The target is the HTH-type transcriptional regulator ytfH.

Target sequence: MAMQTAEKTPRDDPPGPWDRPADEPCPIRDVLDRIGDQWSMLVLSALWEGTKRFNELGRQIGDISKQMLSRTLRRLEQDGFVRRTVYAEVPPRVEYELTDLGRSFMVPMRALVVWADDNHAAIRAARDSYEG

Starting minibinder sequence: QSEREREFKRQLETLIEFIENIKEEKEENGEDVDKMTQKERDDIADFIEYILYDQDDPGVAELLSMLDDPNVSLNEVYDKALEIYRAQ

In silico complex, binder last:
Amino acid sequence: MAMQTAEKTPRDDPPGPWDRPADEPCPIRDVLDRIGDQWSMLVLSALWEGTKRFNELGRQIGDISKQMLSRTLRRLEQDGFVRRTVYAEVPPRVEYELTDLGRSFMVPMRALVVWADDNHAAIRAARDSYEG
Amino acid sequence: QSEREREFKRQLETLIEFIENIKEEKEENGEDVDKMTQKERDDIADFIEYILYDQDDPGVAELLSMLDDPNVSLNEVYDKALEIYRAQ
């Protein structure tokens, strides 16, 4: 917990999860439970590049099934991270893009992605050398 | 029959008609009606996302899975859509 002093205490630090009253919702737990899966992260990362159609997302991610992609997009839309836009054409066109909320989430998420890229080899080496 | 069930049935009719149009175009072009091109798979998947987006039905999920399988024919997708429709 950050405490304010004239000399030594950091100012304006948010409370840690352990500092919240027991009866308050835990935002980080809720966020992780809802969008902390690999497919949500991949879809949001792909949409950071710009607006995409359903099948463009599927091709870019590569190993996601159409069913899982559809469910992931629906959840992200429900939680306000993604906007779905329908254009009446023949055949119809459906596009997805990040909302302002979705873009704001990508700042901390991209930091995590970069960290993972930088440290994955070290993690694998530790895992491979573990004696259990 | 609830209004939700009637809407699902209408949505399935629209999907079936869309697939019938694809089959008709393939016949007119001399293409193998039984095979799906990647464009046709993508077009059908887009259409399902367009017309059946709000349906949480196991048959719809299966249709989407069938479009990922290169061994599934256009007629099998068509027959599955009819099966779901007739079960309504």

All structures and binding outcomes described here were predicted by a model, not measured.

## Step 1: D42S

Grafting D42S onto the starting design, the initial reference, loosened its predicted grip on the target. D42, in binder helix 2, had formed salt bridges with target R59 and K66, and rested against target N55 with a backbone hydrogen bond. The serine variant could not be placed reliably. Serine is short and neutral, so it probably could not stand in for a carboxylate beside these basic residues.

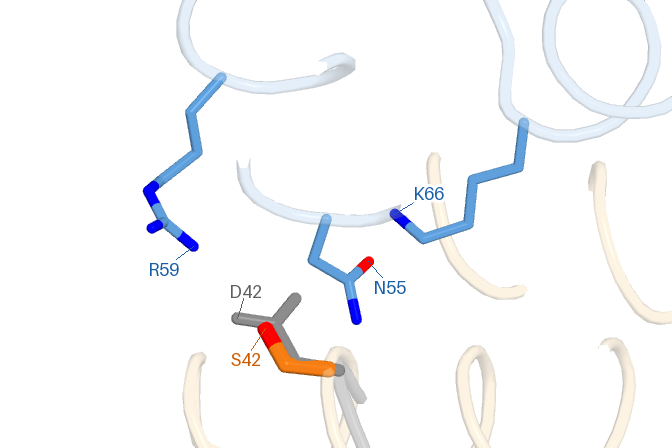
D42S is shown with the old side chain in gray, the new one in orange, and target N55, R59 and K66 in blue. In every panel, a dashed line is a polar contact in that particular model; the text follows the consensus of the predictions, so the two can differ.

## Step 2: D42N

By the model's reckoning, the D42N variant was a weaker binder than the reference. Asparagine keeps roughly the size of aspartate and can still hydrogen bond, but cannot form salt bridges with target R59 and K66. Again, no dependable binding mode emerged. Together with the serine result, this suggested that the negative charge mattered, and D42 stayed.

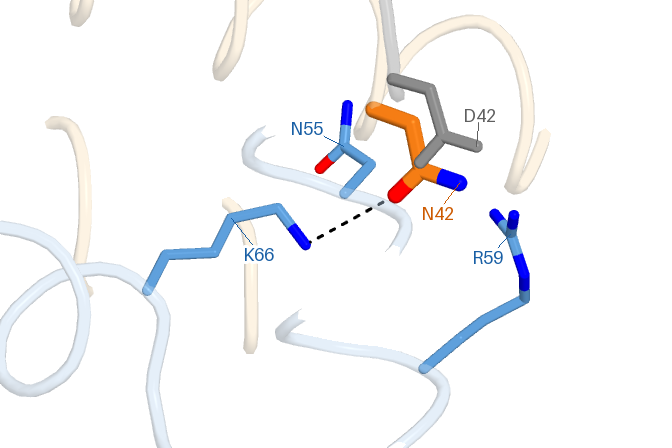
D42N is shown beside target N55, R59 and K66.

## Step 3: A45H

The predicted affinity of the A45H variant came out behind that of the reference. The methyl group of A45, in binder helix 2, had lain against target K66. With histidine, the binder's placement became uncertain. An imidazole ring may have been too bulky for a position so close to the target, and the substitution was dropped.

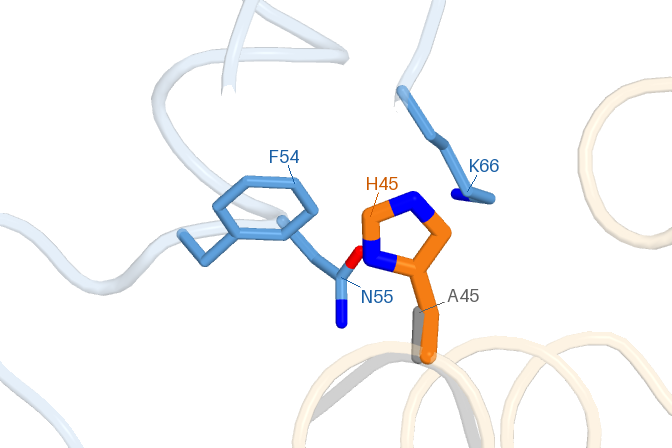
The A45H variant is laid onto the earlier design's pose, with target F54, N55 and K66.

## Step 4: Y50L

Grafting Y50L onto the reference greatly improved its modelled grip. Y50, in binder helix 2, had touched target V86 on a strand and P92 in a loop. Leucine kept these contacts and also reached target V94, suggesting that a compact aliphatic group suited this nonpolar patch better than a long, hydroxyl-bearing ring.

Nearby, binder E49 exchanged a backbone hydrogen bond to target R84 for a salt bridge, and binder D43 met target P91. Binder L64 traded target Q67 for F54, while binder D42 lost its salt bridge to target K66. Some of the gain may have come from this resettling. The Y50L design became the reference.

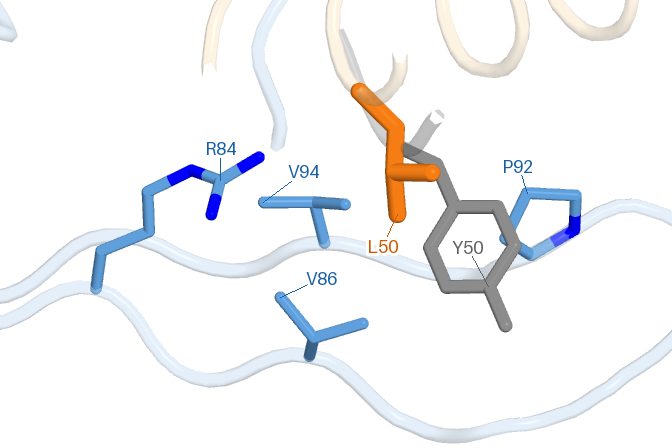
Y50L is shown among target R84, V86, P92 and V94.

## Step 5: D46L

The model rated the D46L variant a far weaker binder than the new reference. D46, in binder helix 2, had made a salt bridge with target R53 and a hydrogen bond to target N55. Leucine's side chain can do neither, and the variant had no trustworthy pose. Leaving those polar groups without their partner was the likely cost, and D46 was retained.

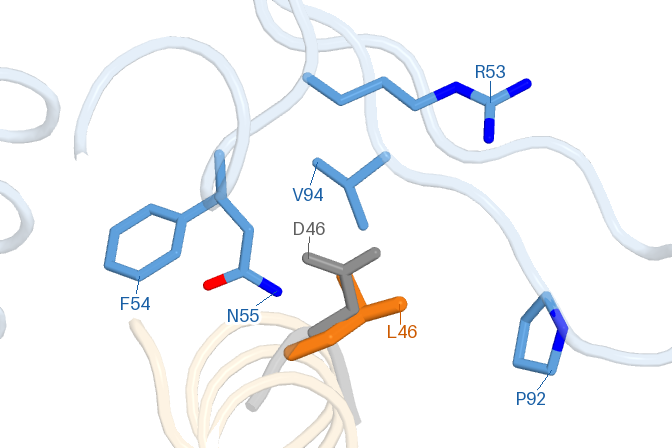
D46L is shown with target R53, F54, N55, P92 and V94.

## Step 6: E49F

Set against the reference, the computed affinity of the E49F variant fell far behind. E49, in binder helix 2, had leaned on target F54, hydrogen bonded to target S70 and Y96, and formed a salt bridge with target R84. With phenylalanine, the model could not settle on a complex. A ring might suit the target's aromatic residues, but it adds bulk and cannot reproduce that polar network. The substitution was discarded.

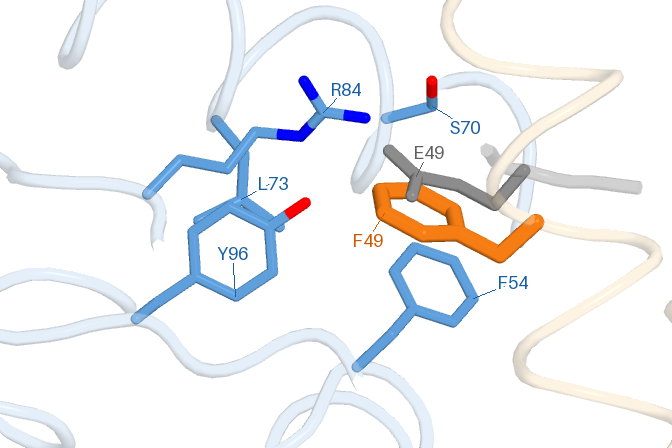
E49F is shown with target F54, S70, L73, R84 and Y96.

## Step 7: A61T

Introducing A61T into the reference loosened its expected hold on the target. A61, in binder helix 3, had sat against target Q67, and threonine did the same. The larger, branched side chain added no interaction, and the contacts did not explain the loss. Alanine stayed.

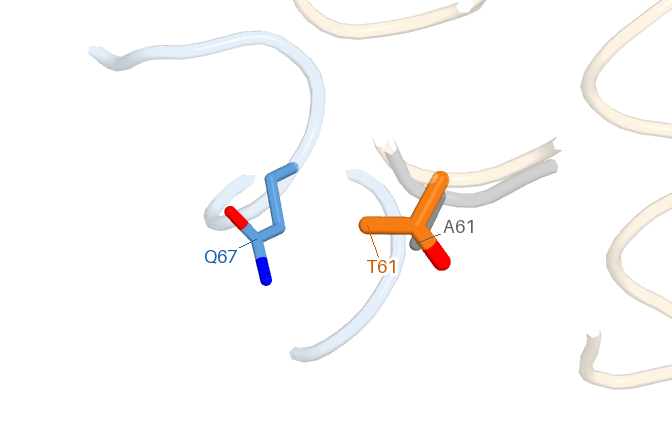
A61T is shown next to target Q67.

## Step 8: E49L

By the model's reckoning, the E49L variant bound far more weakly than the reference. Its position on the target was unresolved. Leucine could in principle preserve a nonpolar contact with target F54, but offers no polar partner to target S70, Y96 or R84. Since it is smaller than phenylalanine, ring bulk alone seemed an unlikely explanation for the losses here, and E49 was kept.

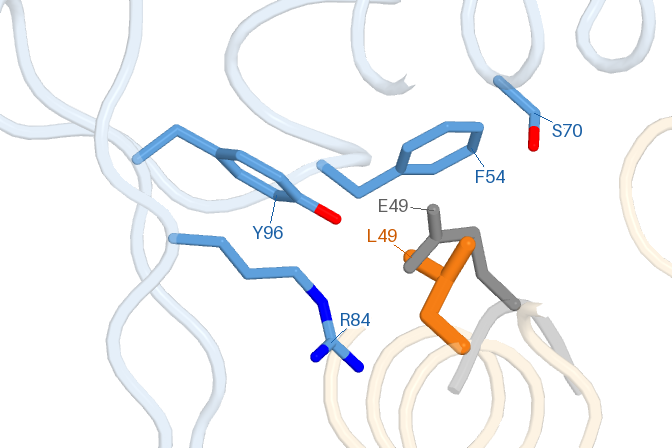
E49L is shown with target F54, S70, R84 and Y96.

## Step 9: E49A

The predicted affinity of the E49A variant came out far behind that of the reference. Alanine removed the carboxylate that had engaged target S70, R84 and Y96, along with some of the carbon chain available to target F54, and no reliable complex resulted. So small a residue should cause no crowding, which pointed to the missing glutamate interactions as the cause. The reference stood.

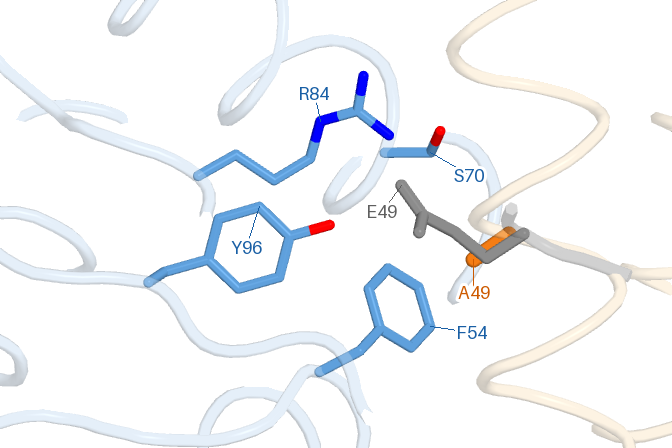
E49A is shown near target F54, S70, R84 and Y96.

## Step 10: E49N

Grafting E49N onto the reference greatly loosened its computed grip. The binding mode was again uncertain. Asparagine can hydrogen bond, but it is shorter than glutamate and has no charge to pair with target R84. Polarity alone appeared insufficient: the variants at this position all fitted a need for glutamate's charge, its reach, or both. E49 remained.

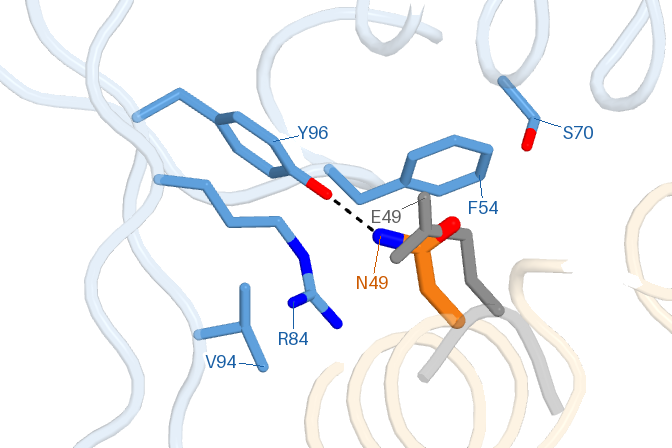
E49N is shown with target F54, S70, R84, V94 and Y96.

## Step 11: L52D

The model judged the L52D variant a far weaker binder than the reference. L52, in binder helix 2, had made a backbone hydrogen bond to target R74, whereas aspartate only grazed that residue, and the binder shifted. Binder E49 lost its salt bridge to target R84, and binder Y53 lost its hydrogen bond to target E77 and its contact with target R84.

New links did not compensate: a salt bridge from binder D42 to target K66, contact between binder A45 and target F54, and a backbone hydrogen bond between binder E49 and target R74. Leucine may have helped to seat the helix, and it was retained.

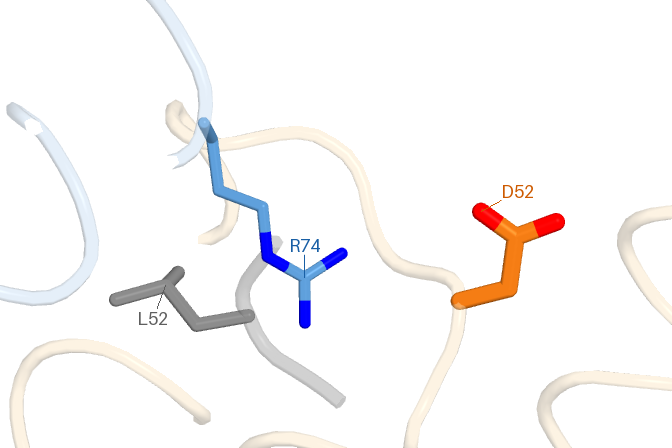
L52D is shown beside target R74, with the old binder laid onto the new pose.

## Step 12: D43Q

The modelled affinity of the D43Q variant came out about even with that of the reference. Aspartate and glutamine at this helix 2 position both rested on target P91, and binder A61 gained a backbone hydrogen bond to target Q67. Contact with proline requires no charge, which may explain the tolerance. Lacking a clear benefit, D43Q was not carried forward.

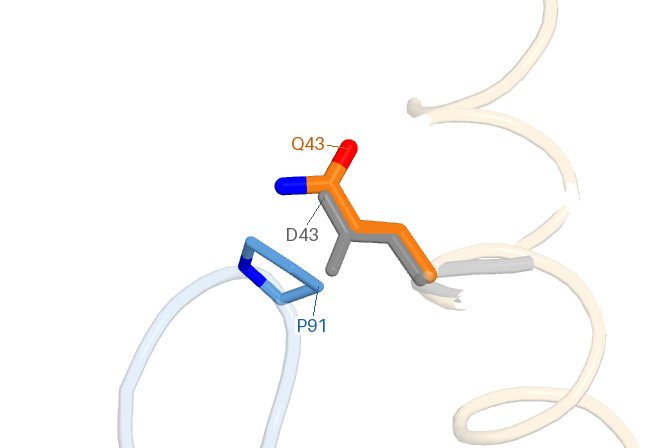
D43Q is shown next to target P91.

## Step 13: Y53N

Placing Y53N in the reference sharply weakened its predicted grip. Y53, in binder helix 2, had lain against target R74 and R84 and hydrogen bonded to target E77. Asparagine kept only the contact with R84. It was probably too small to span the target's helix and strand as tyrosine's ring and hydroxyl had, and Y53 stayed.

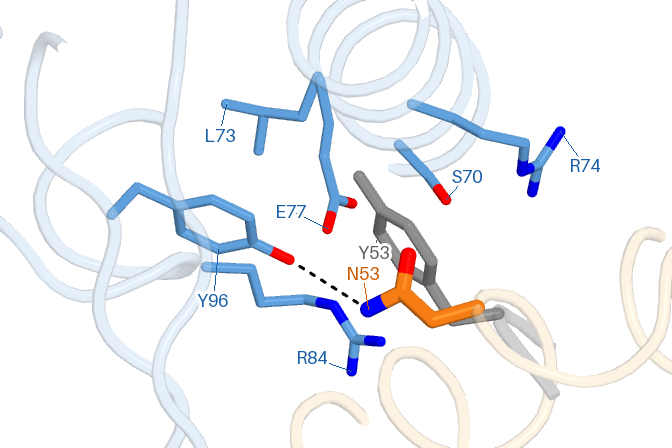
Y53N is shown with target S70, L73, R74, E77, R84 and Y96.

## Step 14: L67K

By the model's reckoning, the L67K variant was a far weaker binder than the reference. L67, in binder helix 3, had pressed against target K66, and the variant could not be placed with confidence. Lysine presumably replaced a good nonpolar surface with a positive charge beside a like charge. The substitution was dropped.

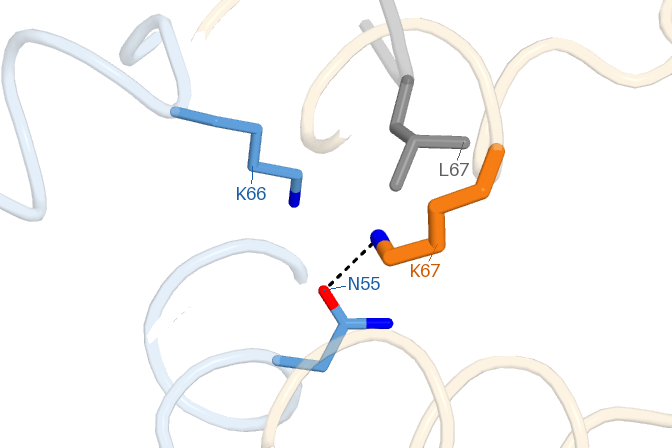
L67K is shown beside target N55 and K66.

## Step 15: A45T

Set against the reference, the predicted affinity of the A45T variant came out ahead. Where alanine had touched only target K66, threonine also reached target F54 and N55. Binder F47 gained contacts with target V90 and P91, while binder L64 lost target F54. Threonine seemed to fill a space too small for histidine, although histidine had been tried before Y50L was present. The Y50L/A45T design became the reference.

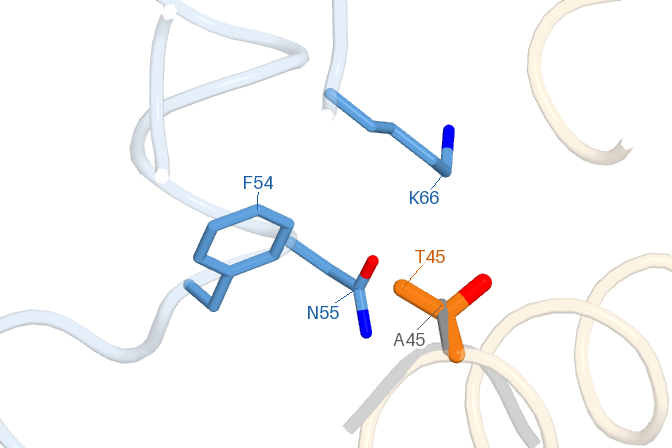
A45T is shown with target F54, N55 and K66.

## Step 16: D54I

Grafting D54I onto the reference improved its computed grip. Neither aspartate nor isoleucine at this position in binder helix 2 had a persistent contact with the target, and elsewhere binder F18 lost contact with target V90. The contacts therefore did not explain the gain, though an effect within the binder's own fold was possible. D54I was kept.

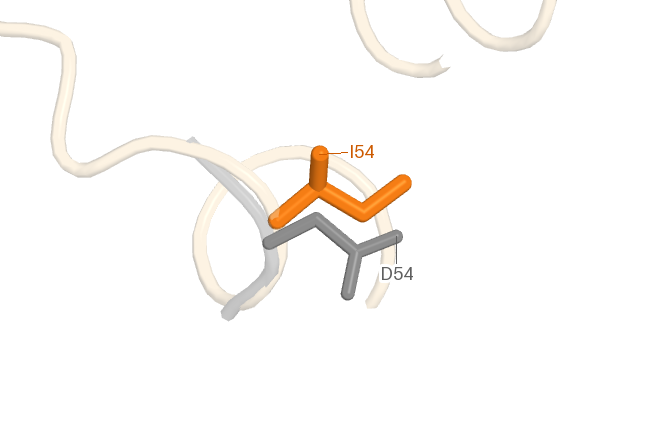
D54I is shown with no target residue close enough to be drawn.

## The resulting design

The best design was A45T/Y50L/D54I. It was predicted to bind far better than the starting design, and its interface was modelled with confidence.

Final sequence: QSEREREFKRQLETLIEFIENIKEEKEENGEDVDKMTQKERDDITDFIELILYIQDDPGVAELLSMLDDPNVSLNEVYDKALEIYRAQ

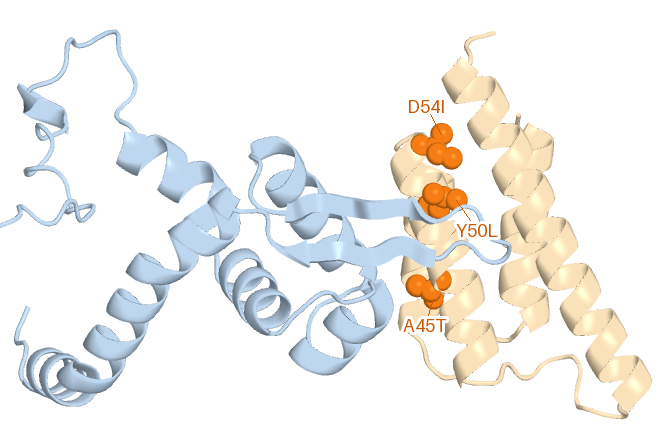
The whole final complex is shown with the target in pale blue, the binder in pale orange, and the A45T/Y50L/D54I side chains as orange spheres.

## What this target wants

The predictions favored an interface carried by binder helix 2, with acidic side chains facing the target's arginines: D42 for R59, D46 for R53 and E49 for R84. E49 also engaged target F54 and Y96, and every replacement tried there was heavily penalized.

Around these charges, the model preferred a compact aliphatic residue at binder position 50, where leucine against target V86 and P92 gave the largest gain. It favored the modest bulk of threonine at binder position 45, against target F54, N55 and K66, and tyrosine at 53 to reach target E77 and R84. In binder helix 3, it favored a small A61 beside target Q67 and a nonpolar L67 beside target K66. Binder positions 52 and 54 both did better with a hydrophobic residue than with aspartate, for less evident reasons, while position 43 tolerated glutamine.

The predictions argued against neutralizing binder positions 42, 46 or 49, placing a ring at 45, shortening 53, enlarging 61, or putting a positive charge at 67.